Sequence changes in a minibinder against a CheW-like domain-containing protein

The target was a CheW-like domain-containing protein from Aminivibrio.

Target sequence: MRRPGREARRGDVDRDSYLVFVIDGRRFAMPCECVVHVAAAAELLEIPEAPPCVRGVANLGGEPVPVTDIRRRPNASFPEMELSDRFIFFRKGTHLCGLLADSVEGVESLAPGTAPLSLPSTHGEDREERTVLVAYEPGAEQGILIRSPDDLSPLTDRELQSIDRVVSSAGASS

Starting binder sequence: SLEEAVERIAREVLEKYPDVSEEELREALRRELSEILEGGYEFSILPLKVNGEKIRVFVEVNGEYNFKVLKI

Backbone model:
């Protein structure tokens, strides 16, 4: 009689697949299990009171989705979107979030590990020690920074709920 | 064609989930793939519910009716 080992293998097989994308020349990856859709960037509804990282709100199948753009320069407006830009829609808990990326490379099987990161000061001996989750592809020299939904959406649950309310109430007022 | 894509993906799903209803699987795939094409997505999750099983299939869209299964 066969043993019930199949369930354990099914659960483990899917956890190391990642969507790889590029922002400002740096490669990132998020677990595929968090990804919902990847689409070409499109026009967004601006919300003036939204947190600074929010470029606007997309309509994804009737659901308002805040889209974060981390390419914003200090003291400047968001850079213009390009035809080659992509929205990555992903889940953070019960919320649907979006991230603007320069491109999406595809899906890779990665085995990330922790690596120390000592950030040098411009002068002196000061160091800021941190750890990052990084994966290296066979044959490639550039590492890939692994990000979770919490890393990619800096919005709190409270901020996400507030944005949902504002967009939904505006529709209801009509 | 959409039906050819449904058949191809169904075959891959049945390899890993041989006990699910093939009829329900094809119908779920037809519905989800149609929505992906209408939405213009390039990568998408297919949240299939077949025979009470929740099956998540991740696909890349490489043109009209050209879906590549990346993960099941």
């Amino acid at each position: 009689m066969r043993r019930p080992g199949r369930e354990a293998r099914r659960g483990d097989v899917d956890r190391d697949s990642y969507l790889v994308f590029v922002i400002d020349g740096r490669r990132f990856a998020m677990p595929c299990e968090c990804v919902v859709h990847v689409a070409a960037a499109a026009e967004l509804l601006e919300i003036p009171e939204a947190p600074p990282c929010v470029r606007g709100v997309a309509n994804l199948g009737g659901e308002p989705v805040p889209v974060t753009d981390i390419r914003r320069r200090p003291n400047a407006s968001f850079p213009e979107m390009e035809l080659s830009d992509r929205f990555i829609f992903f889940r953070k808990g019960t919320h649907l979030c979006g991230l603007l990326a320069d491109s999406v490379e595809g899906v890779e099987s990665l085995a990330p590990g922790t690596a120390p990161l000592s950030l040098p000061s411009t002068h002196g001996e000061d160091r800021e020690e941190r750890t990052v989750l990084v994966a290296y592809e066979p044959g490639a020299e550039q590492g890939i920074l692994i990000r979770s939904p919490d890393d990619l959406s800096p919005l709190t649950d409270r901020e996400l709920q507030s944005i949902d309310r504002v967009v939904s109430s505006a529709g209801a007022s009509s | 064609s959409l039906e050819e894509a449904v058949e191809r993906i169904a075959r891959e799903v049945l390899e890993k989930y041989p006990d699910v209803s093939e009829e329900e699987l094809r119908e779920a795939l037809r519905r989800e793939l149609s929505e992906i094409l209408e939405g213009g997505y390039e990568f998408s999750i297919l949240p299939l519910k077949v025979n009470g099983e929740k099956i998540r299939v991740f696909v890349e869209v490489n043109g009209e009716y050209n879906f590549k299964v990346l993960k099941i």

Every structure and every effect on binding described here was computed, not measured in an experiment.

Trial 1. The starting binder received F43Y/K71R. Its Phe43, on the first strand, lay against target Leu19, Val38, Val104, Gly106 and Val107, and its Lys71, on the third, against target Ser17. The pair came out ahead in the prediction and was kept. Tyr43 retained a backbone hydrogen bond to target Val38 and all the packing except that on Val104, while Arg71 formed a salt bridge with target Glu33. The new charge pair may have helped, although neither change was tested alone.

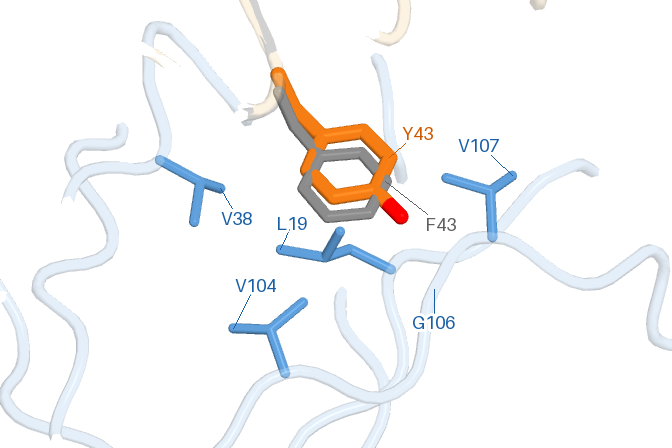
F43Y beside target Leu19, Val38, Val104 and Val107, with the old side chain gray, the new one orange and target residues blue. Throughout, dashed lines are the polar contacts of just the one model drawn; the text follows the consensus of the predictions, so the two can differ.

Trial 2. Y43W/F58H altered two binder rings: Tyr43, on the nonpolar patch around target Val38, and second-strand Phe58, on target Cys32 and Val35. A large predicted loss followed, and both changes were dropped. The binder could not be placed reliably. Tryptophan may have been too bulky, or histidine too polar for its nonpolar neighbors.

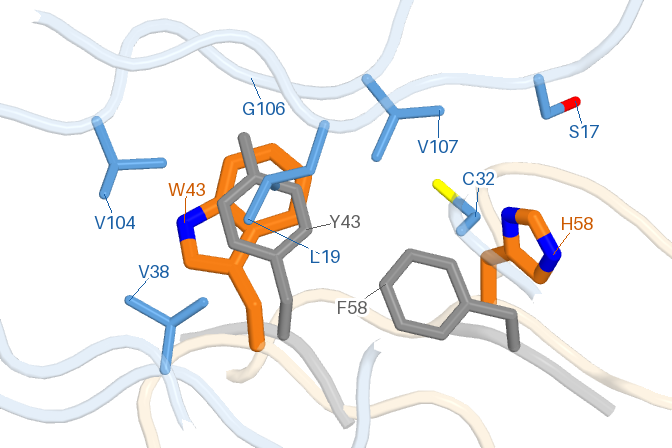
Y43W/F58H with target Leu19, Cys32, Val38 and Val107.

Trial 3. Before E42N/I45L/F58L, binder Glu42 formed a salt bridge with target Arg86, Ile45 rested on target Val36, and Phe58 covered target Cys32 and Val35. The variant was predicted to bind far worse and was discarded. The backbone hydrogen bonds survived, but Asn42 offered Arg86 only an uncharged hydrogen bond, Leu45 no longer packed against Val36, and Leu58 traded Val35 for target Val107. These losses may have added up.

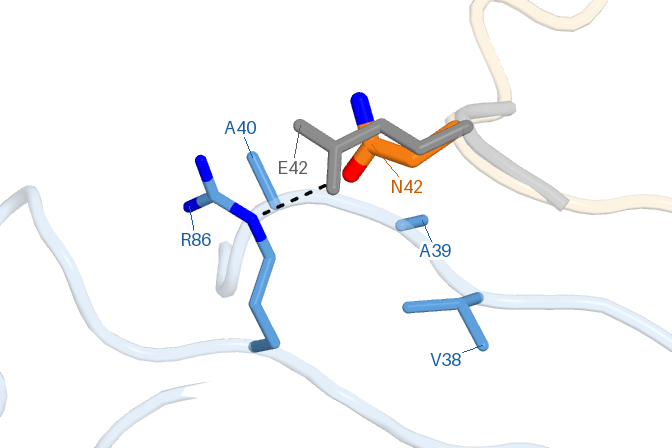
E42N with target Val38, Ala39 and Arg86.

Trial 4. I45L/R56K/K68R changed one residue on each binder strand. Ile45 touched target Val36, Arg56 hydrogen-bonded to the backbone of target Glu33, and Lys68 had no lasting contact. The result was a predicted gain, and all three were carried forward. Leu45 kept its backbone bond to Val36 and now leaned on Glu33, while Lys56 and Arg68 had no steady partner. Leucine had also appeared in the previous loss, so any benefit may depend on retaining binder Glu42 or Phe58.

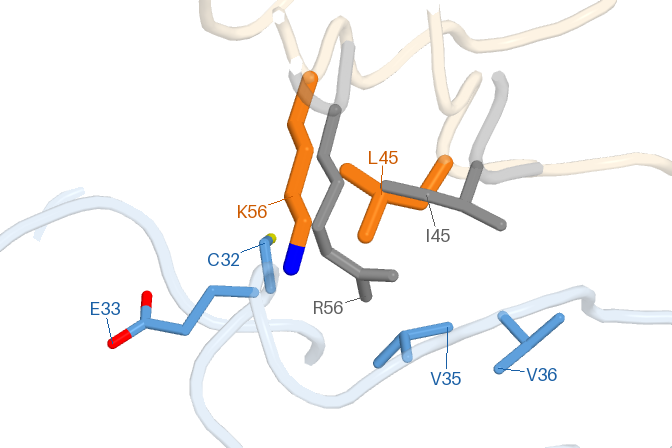
I45L/R56K with target Cys32, Glu33, Val35 and Val36.

Trial 5. K16R/L37A/V61A/N66K affected two helix and two strand positions of the binder, none in steady contact with the target. The set was predicted to stabilize the complex and gave the new best design so far. The replacements did not engage the target either, so contacts do not explain the gain.

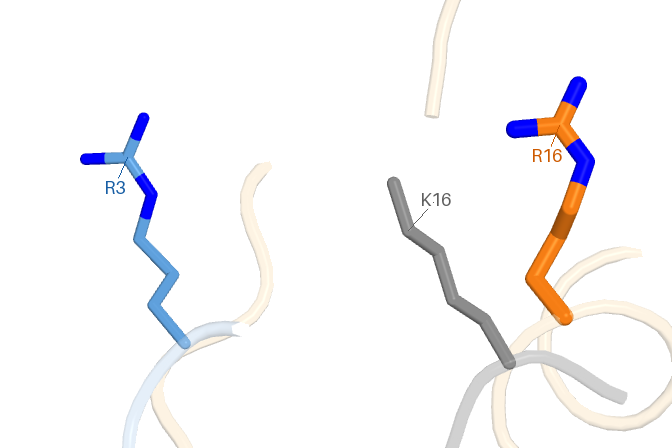
K16R shown with target Arg3.

Trial 6. I36F/L45I/G52D involved binder Ile36, which grazed target His37, Leu45, which lay on target Glu33, and Gly52, a loop residue with no lasting contact. It came out far behind in the prediction and was not kept. The binder shifted, and Ile45 met target Cys32 and Val35 while binder Phe58 lost both. Binder Tyr43 also left target Leu19, and neither Phe36 nor Asp52 engaged the target. Isoleucine may have competed with Phe58 in this pose, although the two had coexisted in the starting design.

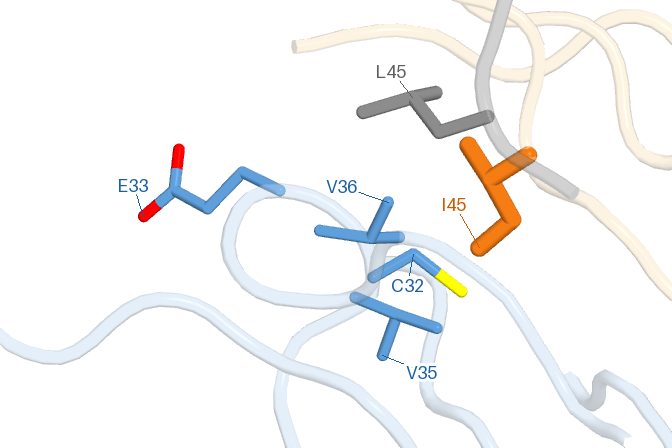
L45I with target Cys32, Glu33, Val35 and Val36.

Trial 7. Y41M/L45I/L70I replaced the binder's loop residue Tyr41, which spanned target His37, Ala39 and Leu60, along with Leu45 on target Glu33 and Leu70 on target Val107. These changes were expected to hurt greatly and were dropped. Ile70 still reached Val107 and Ile45 settled on target Val36, but Met41 held only His37. A flexible chain probably covered this surface less well than a flat ring.

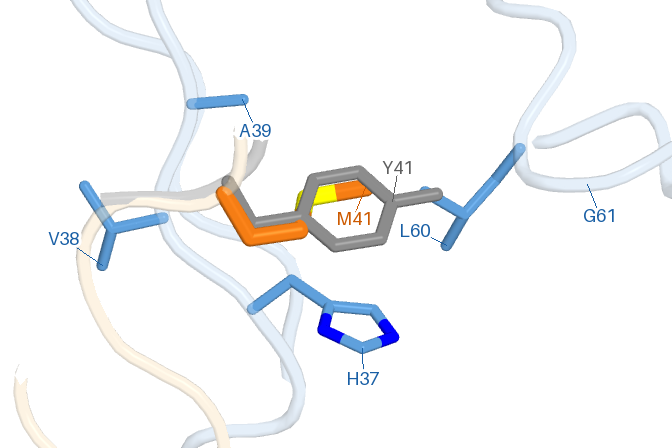
Y41M with target His37, Ala39 and Leu60.

Trial 8. In Y43V/L45V/R71L, the outgoing binder residues were Tyr43, by then on target Leu19, Val38, Val104 and Gly106, Leu45 on target Glu33, and Arg71, hydrogen-bonded to target Ser17. The predicted loss was large, and the best design so far stood. No dependable binding geometry emerged. Shortening two strand residues together may have left gaps, and a leucine side chain cannot hydrogen-bond to serine.

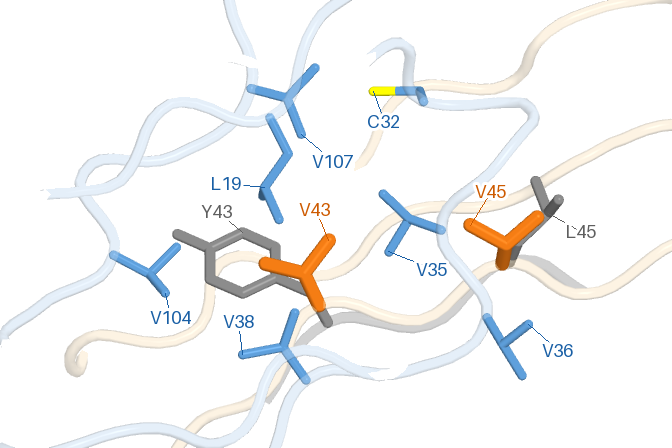
Y43V/L45V with target Leu19, Val35, Val36 and Val38.

Trial 9. Y41D/Y43L/L45H/F58I changed four of the binder's packing residues: Tyr41 on target His37, Ala39 and Leu60, Tyr43 around target Val38, Leu45 on target Glu33, and Phe58 on target Cys32, Val35 and Val107. The combination was predicted to destabilize the complex severely and was rejected. Its contacts could not be assigned with confidence. Removing three rings while adding polar groups plausibly suited this largely nonpolar surface poorly.

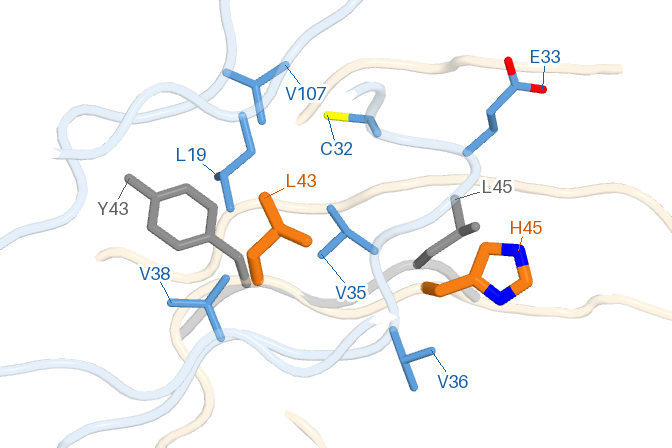
Y43L/L45H with target Leu19, Glu33, Val36 and Val38.

Trial 10. L45M/E53D/F58Y altered binder Leu45, next to target Glu33, Glu53, which had no steady partner, and Phe58, over target Cys32, Val35 and Val107. Predicted binding was much worse, so the changes were set aside. In a shifted pose, Met45 kept only its backbone bond, Tyr58 touched only Cys32, and binder Tyr43 lost target Leu19. The added hydroxyl may have been unwelcome beside the valines, though methionine could share the blame.

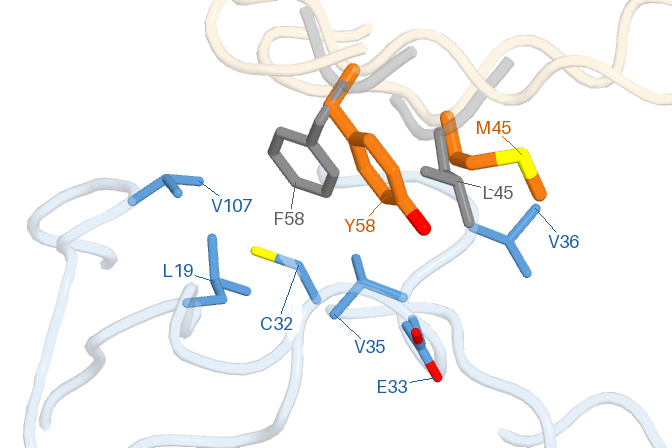
F58Y/L45M with target Cys32, Glu33, Val35 and Val107.

Trial 11. E42N/L45P/E53L/R71I replaced the noncontacting binder Glu53 and three bonded residues: Glu42, paired with target Arg86, Leu45, joined by its backbone to target Val36, and Arg71, linked to target Ser17. The variant fell far behind in the prediction and was discarded. Its position on the target was uncertain. Proline lacks the amide hydrogen used in strand pairing and was a likely contributor, alongside the removal of two charged contact residues.

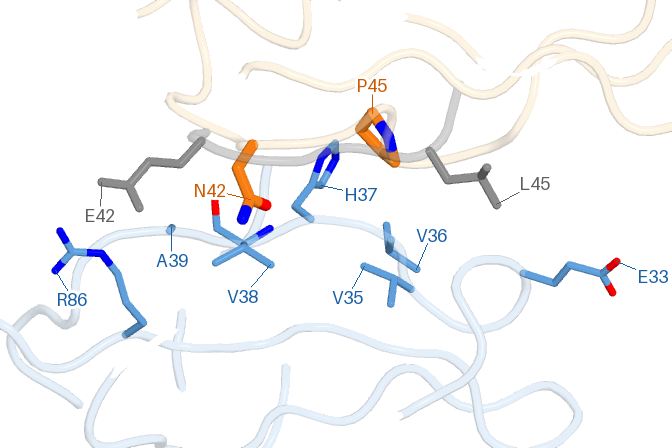
E42N/L45P with target Val36, Val38 and Arg86, the variant overlaid on the earlier design's pose.

Trial 12. With L45F/E53Y/F58L, binder Leu45 (on target Glu33) and Phe58 (on target Cys32, Val35 and Val107) exchanged side chains, and the noncontacting Glu53 became aromatic. This was a predicted loss and was not adopted. The binder moved, and Phe45 covered target Cys32, Val35, Val36 and Val107, leaving Leu58 only Val107. Tyr53 brushed target Pro4 and Gly5. Binder Lys56 gained hydrogen bonds to the target backbone, but Tyr43, Leu70 and Arg71 each gave up an interaction. The relocated ring seemingly filled the same site at a cost elsewhere.

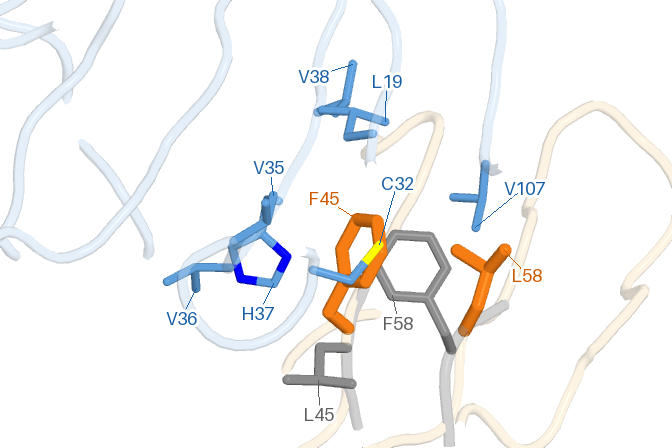
L45F/F58L with target Cys32, Val35, Val36 and Val107.

Trial 13. Y43F/L45P/K56F/R71K acted on binder Tyr43 around target Val38, Leu45 paired with target Val36, the noncontacting Lys56, and Arg71 on target Ser17. The set was expected to hurt binding badly and was dropped. In the altered pose, Phe56 reached target Cys32 and Glu33, Phe43 lacked the contact with target Leu19, and Lys71 touched Ser17 without a hydrogen bond. Pro45 lay against target Val35 and Val36 but made no backbone bond, suggesting that new packing could not replace strand pairing.

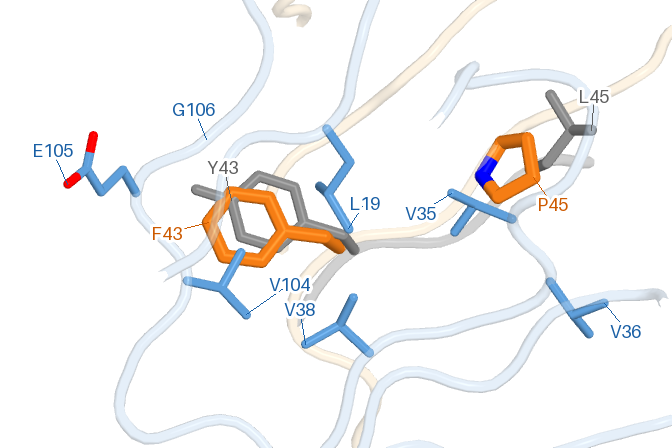
Y43F/L45P with target Leu19, Val35, Val36 and Val38.

Trial 14. Y41F/E42L/Y43A changed consecutive binder residues: Tyr41 on target His37, Ala39 and Leu60, Glu42 bridged to target Arg86, and Tyr43 on target Leu19, Val38, Val104 and Gly106. The prediction was about level, and the best design so far was retained. Phe41 held His37 and Leu60, Leu42 lay on Val38, Ala39 and Arg86, and Ala43 touched only Val38, with both backbone bonds to Val38 intact. As the binder shifted, its Leu70 and Arg71 lost their contacts, but its Phe58 reached target Leu19 and its Glu60 bonded to target Val107. Such repacking may have offset the missing ring and salt bridge.

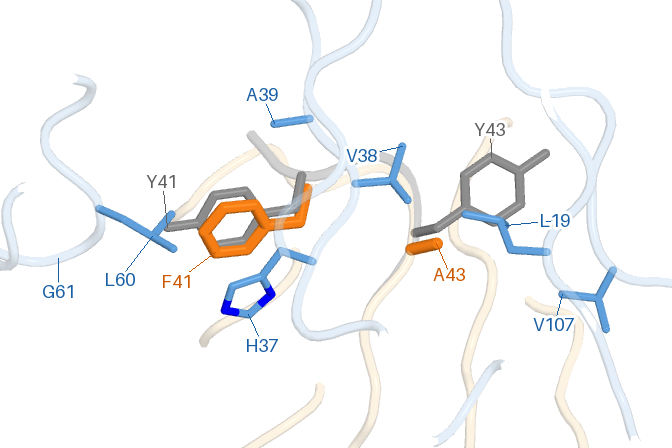
Y43A/Y41F with target Leu19, His37, Val38 and Leu60.

Trial 15. Of the binder residues changed in E64G/R68K/R71K, only Arg71 had a steady partner, target Ser17. Predicted binding was essentially unchanged, and the changes were not carried forward. Gly64 made no lasting contact, Lys68 skimmed target Ser17 and Ser109, and Lys71 formed a salt bridge with target Asp14. The pose shifted, moving binder Leu70 from target Val107 to Cys32 and Glu33. One set of peripheral contacts apparently substituted for another.

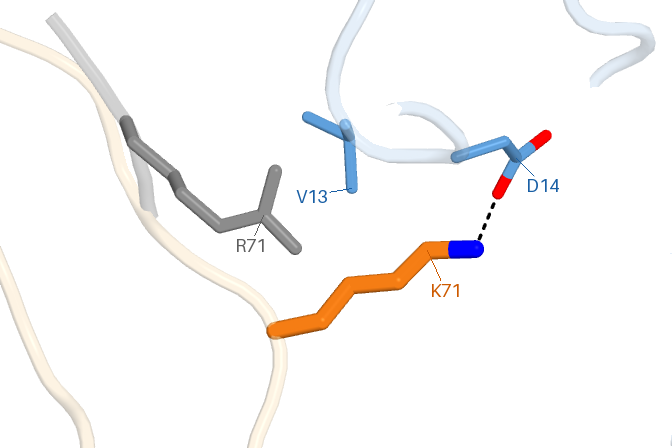
R71K with target Val13 and Asp14, the old binder overlaid on the new pose.

Trial 16. I36F/Y41N/E42K replaced binder Ile36, lightly touching target His37, Tyr41, over target His37, Ala39 and Leu60, and Glu42, the partner of target Arg86. A large predicted loss ruled the variant out. No trustworthy arrangement of the complex was found. Lys42 may have been repelled by Arg86, and asparagine would offer little of the ring's packing surface.

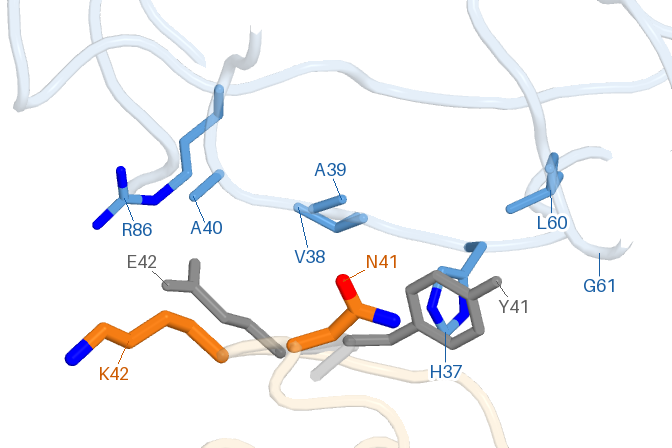
Y41N/E42K with target His37, Ala39, Leu60 and Arg86.

Trial 17. E42K/Y43K/F58W/R71Y altered binder residues that touched, respectively, target Arg86, the Val38 patch, the Cys32 patch and Ser17. The variant was predicted to bind much worse and was not kept. Its binding mode remained unresolved. Possible causes included like charges near Arg86, a charge on the nonpolar patch, and an oversized ring at binder position 58.

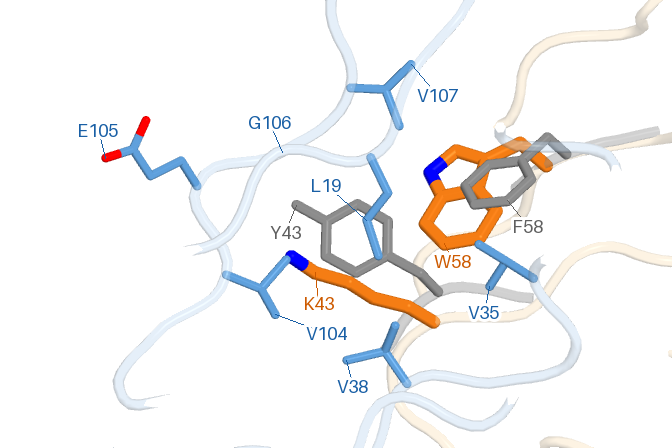
Y43K/F58W with target Leu19, Val35, Val38 and Val107, the variant overlaid on the earlier design's pose.

The best design overall came from trial 5 and combined F43Y/K71R, I45L/R56K/K68R and K16R/L37A/V61A/N66K. It was predicted to bind far better than the starting design, and its interface was modelled with confidence.

Final binder sequence: SLEEAVERIAREVLERYPDVSEEELREALRRELSEIAEGGYEYSLLPLKVNGEKIKVFVEANGEYKFRVLRI

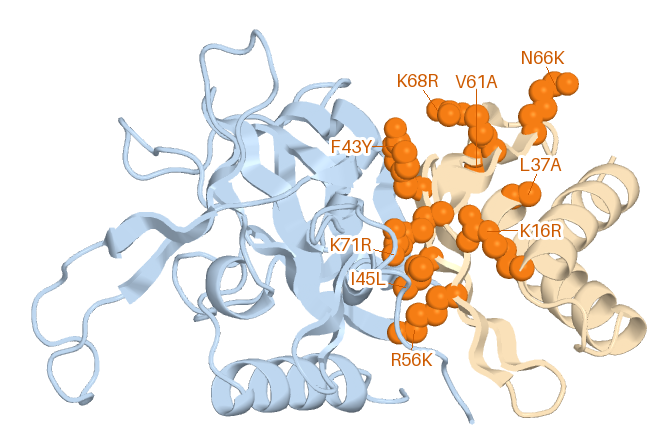
The final complex, with the target pale blue, the binder pale orange and side chains that differ from the start as orange spheres.

The predictions favored a binder whose first strand pairs with the target backbone, through binder positions 42 and 43 to target Val38 and position 45 to target Val36. Because changes always came in groups, the side-chain preferences around this pairing are inferences. The clearest were an aromatic ring at binder position 41, over target His37 and Leu60, and phenylalanine at position 58, over target Cys32, Val35 and Val107. Every replacement of Phe58 accompanied a predicted loss, as did every replacement of binder Leu45 once it was in place.

The favored design also placed Glu42 against target Arg86 and Tyr43 on the patch around target Leu19 and Val38, although leucine and alanine at those binder positions were tolerated together in a repacked interface. Around them, binder Ser44 hydrogen-bonded to target His37, binder Leu70 covered target Val107, and position 71 accepted arginine or lysine. The predictions disfavored binders carrying proline in the pairing strand, asparagine or lysine at 42, a nonaromatic residue at 41, tryptophan, valine, leucine or lysine at 43, or an uncharged residue at 71.